Redesigning a minibinder, candidate by candidate

Our target is a bacterial molybdopterin-guanine dinucleotide biosynthesis protein A like protein.

Here is its sequence: MLKDITSVQPLENYQLHLKFEDNQEGVVDISQLIEFTGIFAPLQDLTYFNQVKLNPEWGTIYWENGADLDPDVLYCIVTNQIISTYEKASFR

And here is our starting binder: SEERWERRLALIAREVYEAIREAYGKEVADRLVRMAETGKLSEEDRSIVRSAKAKVAEKYKNDRELRQLAKFASRRSLLKAMLEQLRAQ

Computed backbone of the complex, before any changes:
Amino acid sequence: MLKDITSVQPLENYQLHLKFEDNQEGVVDISQLIEFTGIFAPLQDLTYFNQVKLNPEWGTIYWENGADLDPDVLYCIVTNQIISTYEKASFR
Amino acid sequence: SEERWERRLALIAREVYEAIREAYGKEVADRLVRMAETGKLSEEDRSIVRSAKAKVAEKYKNDRELRQLAKFASRRSLLKAMLEQLRAQ
Repeated sequence: MLKDITSVQPLENYQLHLKFEDNQEGVVDISQLIEFTGIFAPLQDLTYFNQVKLNPEWGTIYWENGADLDPDVLYCIVTNQIISTYEKASFR
Repeated sequence: SEERWERRLALIAREVYEAIREAYGKEVADRLVRMAETGKLSEEDRSIVRSAKAKVAEKYKNDRELRQLAKFASRRSLLKAMLEQLRAQ
């Protein structure tokens, strides 16, 4: 069962430390996950990137321009799970 | 610009809604859109949205920006964007 985000802390570069409802936690490098185009283009500026916020009701992280990132995707990365619907299949 | 990405988010939101409607019917799709304002979805409802997002990401696999929106925009953002479109009609 996928979990929602309960805390976010910007680290160096485009890394975010994330904690989830089940106390799982880890670091995700957002520059390895997304391309900085469209709504995500302002995130390339680290000062702007570091202004990430948490919506605790929905368990989602977001930026002031409305960009957000699906917590299901982030949870699967932190817990090393396969997102069967979006990612390359892993047969590990 | 902001106007271009808003149109693309609205497009992806509509595509996700239509994928849900096709698979589960209008009543389910409309209920999920209304829940955009009320907070948490059940795991079953989250799975419905996740599956629809995957279909839309595949449909737009040759448009990197639209595919990225389908993959990474949150279920809340997509359902809210669709709710706004329904209210504007």

Every structure and binding effect here is computed rather than measured, and could be mistaken.

We begin with S47L, in the binder's third helix, where Ser47 has no lasting target contact. If you make S47L, predicted binding goes down. The leucine meets the target's Leu2, but binder Arg50 loses its salt bridge to target Asp72, perhaps a poor trade in this setting. The starting design remains the incumbent, our best so far.

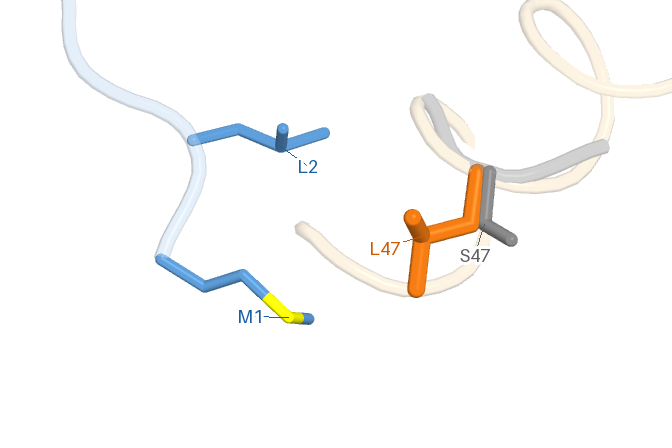
S47L beside target Met1 and Leu2, with the old side chain gray, the new one orange and target residues blue. Here and below, any dashes link polar atoms that lie close in one sampled model; a bond that most other predictions lack is treated as absent in the text.

Next is E43V+R67Y+F72Y. Glu43 rests on target Met1; in helix four, Arg67 grazes target Tyr86, and Phe72 nestles against target Leu33, Ile34, Leu69 and Val73. This sequence is predicted to bind far more loosely. Val43 and Tyr67 offer little contact, and two salt bridges to target Asp72 disappear. Tyr72 hydrogen-bonds to the target's Leu33 backbone but loses Leu69. Its hydroxyl may suit this greasy patch poorly, though any of the three substitutions could be responsible.

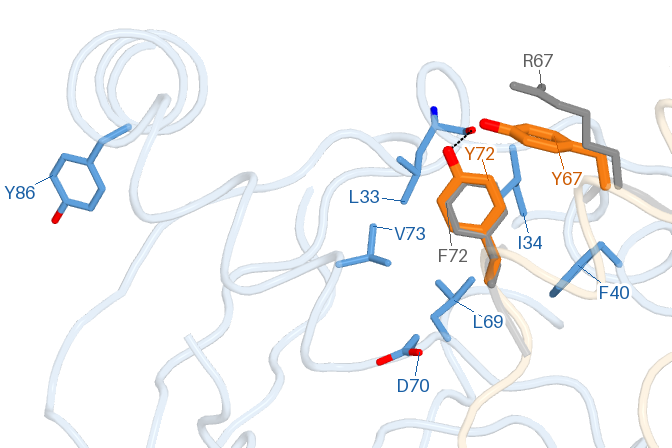
F72Y and R67Y, with target Leu33, Ile34, Val73 and Tyr86.

Now consider K53H+R64P+K71V. Lys53 and Arg64 pair with the target's Asp70 and Glu35 respectively, while Lys71 only brushes the surface. Introducing these substitutions sharply decreases predicted affinity. Val71 finds target Tyr86 and Pro64 finds target Arg92, but both original salt bridges are gone, which may account for part of the cost.

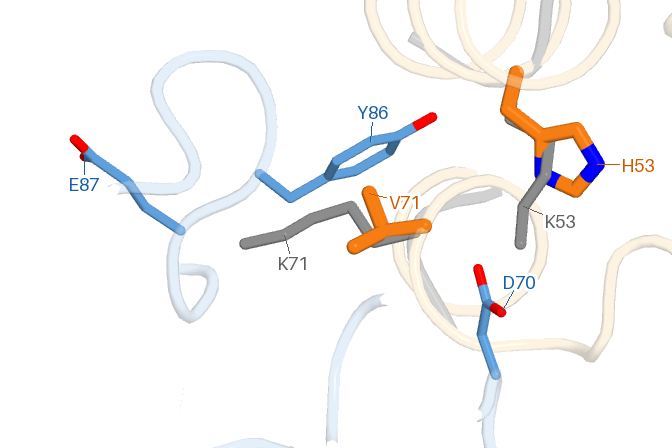
K71V and K53H, with target Asp70, Tyr86 and Glu87.

A73F falls in the loop after helix four, where Ala73 scarcely reaches target Asp68 and Asp70. In the prediction, this change seems to help. The ring lies against the target's Ile39, Phe40, Ala67 and Asp68, probably burying hydrophobic surface that alanine is too small to cover. This candidate becomes the incumbent.

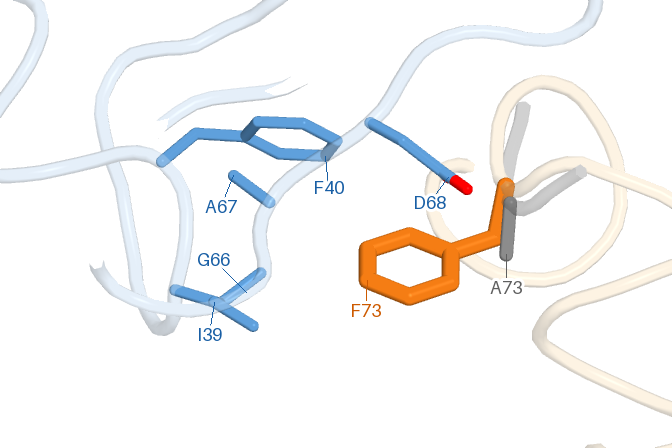
A73F, with target Ile39, Phe40, Ala67 and Asp68.

With K53R we return to the lysine paired with target Asp70. K53R appears to have essentially no effect on predicted binding. Arginine preserves the salt bridge, suggesting that either positive side chain will serve. The incumbent keeps its lysine.

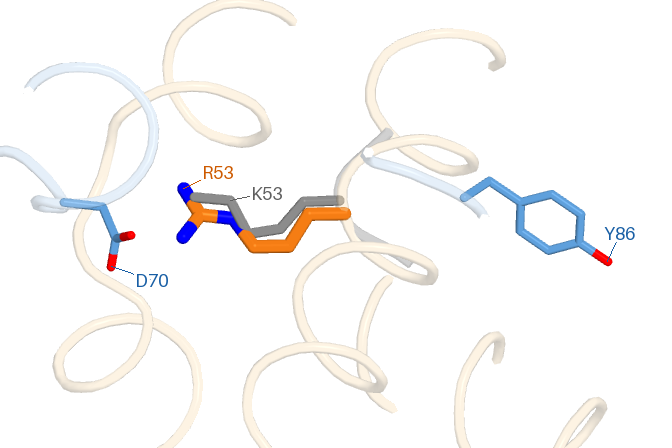
K53R, with target Asp70 and Tyr86.

Take E43S+K71M+F73M+R76H. Glu43 touches target Met1, Lys71 skims target Tyr86, Phe73 covers the patch we just met, and Arg76, in helix five, leans on target Trp58. If you make these substitutions, predicted binding goes up, and we have a new incumbent. Ser43 lets go, but Met71 settles on target Tyr86, Met73 still covers target Ile39, Phe40 and Ala67, and His76 adds a hydrogen bond to target Trp58. The added packing and bonding plausibly help, though we cannot divide the credit.

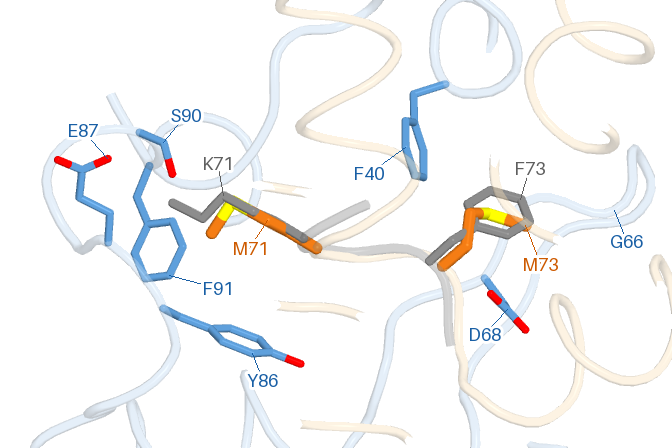
F73M and K71M, with target Phe40, Gly66, Asp68 and Tyr86.

In S51M+A54L+F72M, the first two positions currently lack stable partners, while Phe72 sits on target Leu33, Ile34 and Val73. This sequence is expected to bind about as tightly, so the incumbent stays. Met51 remains free, Leu54 reaches target Thr85, and Met72 covers the old patch plus target Leu69. Hydrophobic character may matter more here than an aromatic ring.

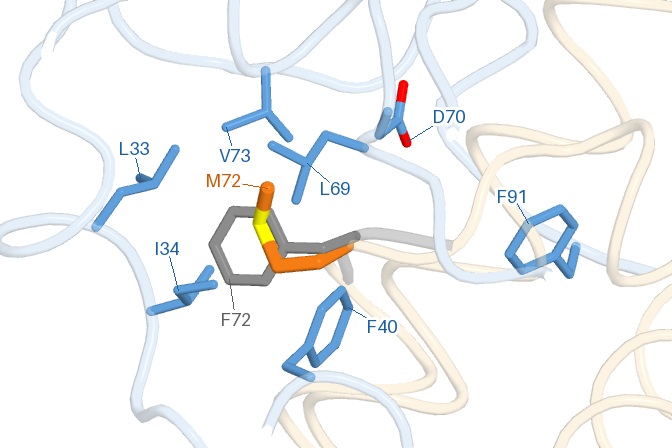
F72M, with target Leu33, Ile34, Leu69 and Val73.

S74H replaces a loop serine that hydrogen-bonds to target Asp68 through both backbone and side chain. Introducing it decreases predicted affinity. Histidine touches more of the target, including Thr60 and Pro71, but gives up the side-chain bond. A small, well-placed hydroxyl is probably worth more than that extra bulk, and we keep Ser74.

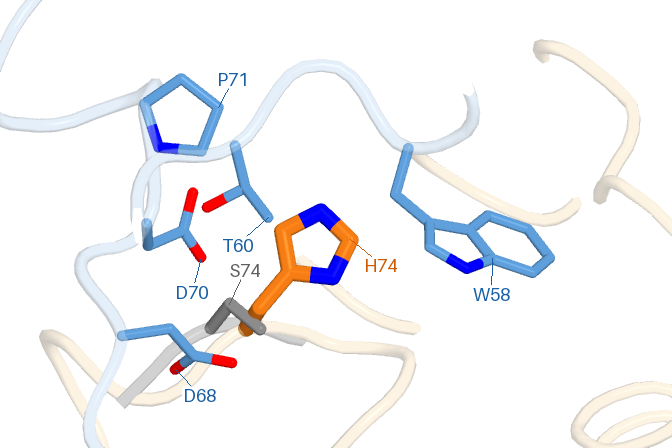
S74H, with target Thr60, Asp68 and Pro71.

Now we take R64P alone, replacing the arginine paired with target Glu35. The change seems to do little to computed binding, and the incumbent stands. Proline hardly reaches that glutamate, so the salt bridge looks dispensable, and the earlier loss with R64P probably involves its companion substitutions.

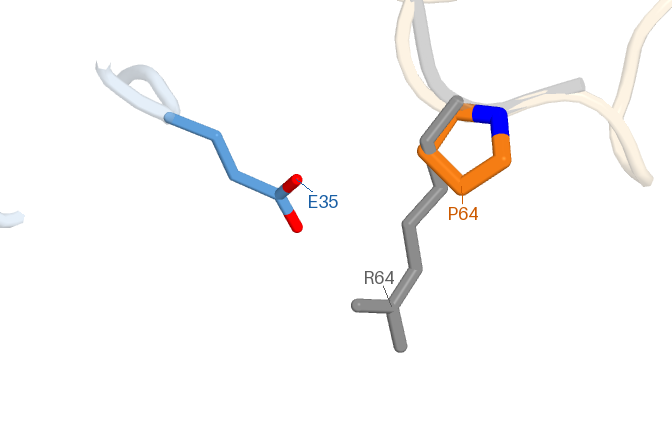
R64P, with target Glu35.

Our next candidate is K40Y+E65R+Q68D+M73Q. Loop residue Lys40 pairs with target Asp4, Glu65 grazes target Thr37, Gln68 engages target Glu35, Thr37 and Phe40, and Met73 covers its hydrophobic patch. Together these appear to impair predicted binding severely. Arg65 gains contact with target Thr37, but Tyr40 loses the salt bridge, and both Asp68 and Gln73 of the binder leave target Phe40. Gln73's new hydrogen bonds may not repay the lost packing, and an added negative charge near target Glu35 could also hurt.

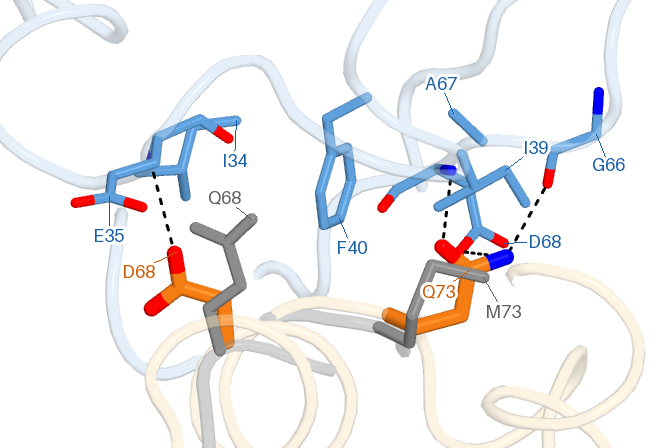
M73Q and Q68D, with target Glu35, Ile39, Phe40 and Asp68.

S51Y+Q68L+M71Q+M73Q revisits Gln68 and Met73 on the target's Phe40, along with the unengaged Ser51 and with Met71 on target Tyr86. If you make this set, predicted binding goes down. Tyr51 reaches target Glu87 and Lys88, but Leu68 forfeits the hydrogen bonds, and the two new glutamines abandon target Tyr86, Ile39 and Phe40. Again, swapping nonpolar cover for polar groups may be costly.

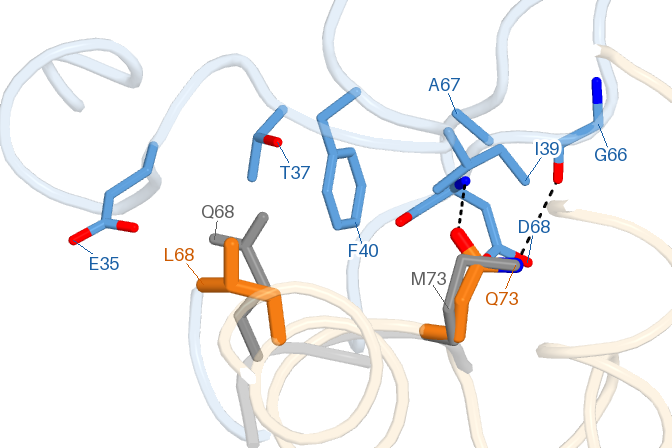
M73Q and Q68L, with target Glu35, Thr37, Ile39 and Phe40.

Then comes R46K+K53A+R67K+F72D. Arg46 pairs with target Asp4 and Asp72, Lys53 with target Asp70, Arg67 touches target Ser90, and Phe72 occupies its greasy patch. This sequence is predicted to bind far more loosely. No reliable bound arrangement emerges, so we cannot read new contacts. Putting a carboxylate on hydrophobic surface, near several target acids, is one plausible cause.

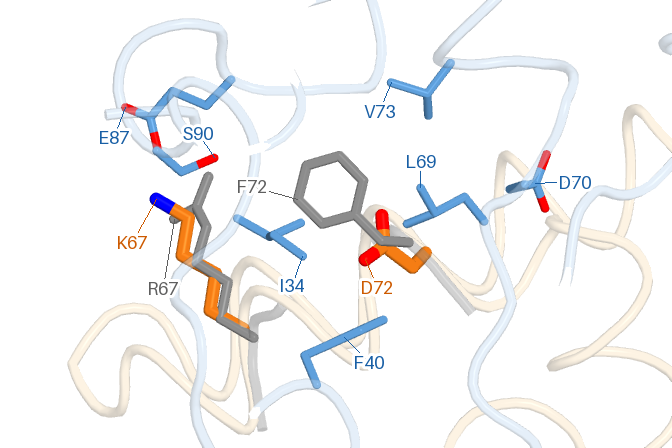
F72D and R67K laid onto the incumbent's pose, with target Ile34, Asp70, Val73 and Ser90.

Consider S43M+R64E+R67I+Q68R. Ser43 is free, Arg67 touches target Ser90, and Arg64 and Gln68 both hold target Glu35. Introducing this set greatly decreases predicted affinity. The binder shifts position: Met43 meets target Leu2, Glu64 and Ile67 largely disengage, and Arg68 pairs with target Glu35 but loses glutamine's hydrogen bonds. Those bonds may help seat the helix, though this candidate does not isolate them.

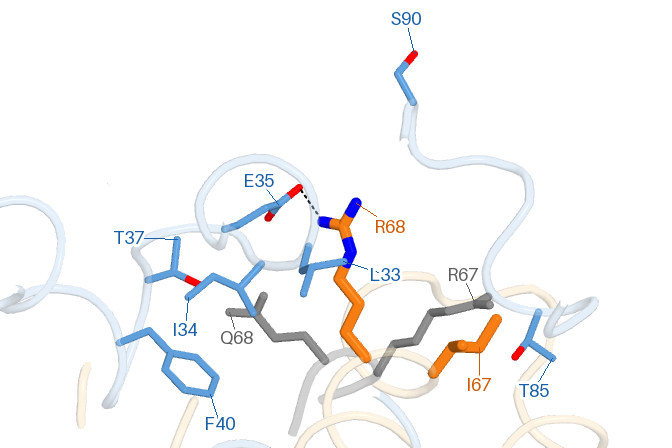
Q68R and R67I, with target Glu35, Thr37, Phe40 and Ser90.

In E2L+S47L+R75P, binder Glu2 and Ser47 have no regular partners, while Arg75, at the start of helix five, bridges to target Asp4 and Asp72. The combination seems to help predicted binding, and becomes the incumbent. The binder's Leu2 stays clear of the interface, while Leu47 and Ser43 gather around the target's Leu2, and Ser43 and Arg46 hydrogen-bond to the nearby target backbone. Pro75 surrenders both salt bridges but might stiffen the start of its helix. Remember that S47L alone is predicted to hurt the starting design, so context or its companions presumably make the difference.

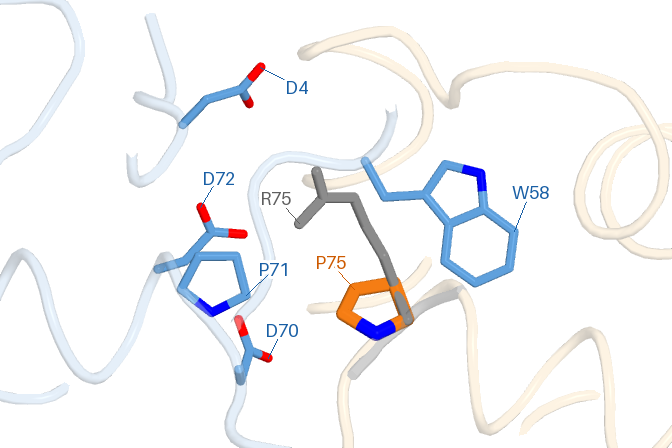
R75P, with target Asp4, Asp70, Pro71 and Asp72.

A54L now comes on its own, with Ala54 resting on target Thr85. It appears to have no real effect on modelled binding. Leucine makes no persistent contact here, suggesting that this position contributes little, and alanine stays.

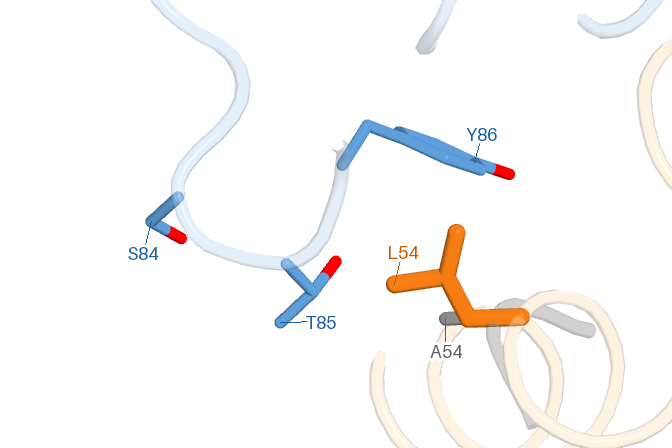
A54L, with target Ser84, Thr85 and Tyr86.

Now take K40E+R46Q+R64H+P75H. Lys40 pairs with target Asp4, Arg46 with target Asp4 and Asp72, and Arg64 with target Glu35, while Pro75 brushes target Asp70. This sequence is predicted to bind more loosely. Gln46 still touches target Leu2 and the histidines make only glancing contact, but all those salt bridges vanish. Since Arg64 looks expendable, lost positive charge at 40 and 46 is a likelier explanation.

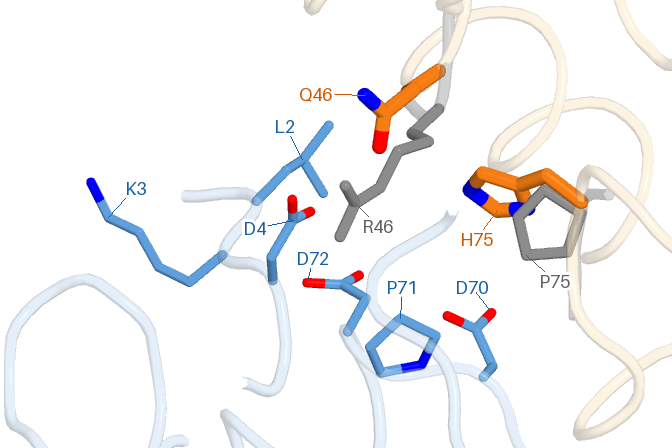
R46Q and P75H, with target Leu2, Asp4, Asp70 and Asp72.

Our best design therefore carries E2L+E43S+S47L+K71M+A73M+R75P+R76H. It is predicted to bind far better than the start, with a confidently modelled interface.

Here is its sequence: SLERWERRLALIAREVYEAIREAYGKEVADRLVRMAETGKLSSEDRLIVRSAKAKVAEKYKNDRELRQLAMFMSPHSLLKAMLEQLRAQ

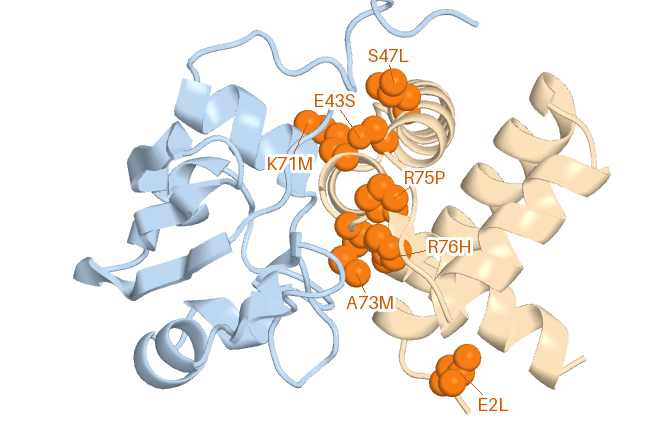
The final complex, with the target pale blue, the binder pale orange and side chains that differ from the start as orange spheres.

So what does this target want? The predictions favor a hydrophobic center on the binder: phenylalanine or methionine at 72 against target Leu33, Ile34 and Val73, and either again at 73 over target Ile39 and Phe40. Filling position 73 gives the only predicted gain traced to a single substitution. Met71 on target Tyr86, His76 on target Trp58, Ser43 and Leu47 around target Leu2, and Pro75 are favored as parts of combinations.

Around that center, the predictions favor glutamine at 68 bonding to the target's Glu35 backbone, a small serine at 74 bonding to target Asp68, and positive side chains at 40, 46 and 53 facing the target's Asp4, Asp72 and Asp70. Binder positions 54 and 64 look more forgiving. What the predictions discourage, mostly through combined substitutions, is putting polar groups at 72 or 73, replacing Gln68 or Ser74, and stripping positive charge from opposite those aspartates.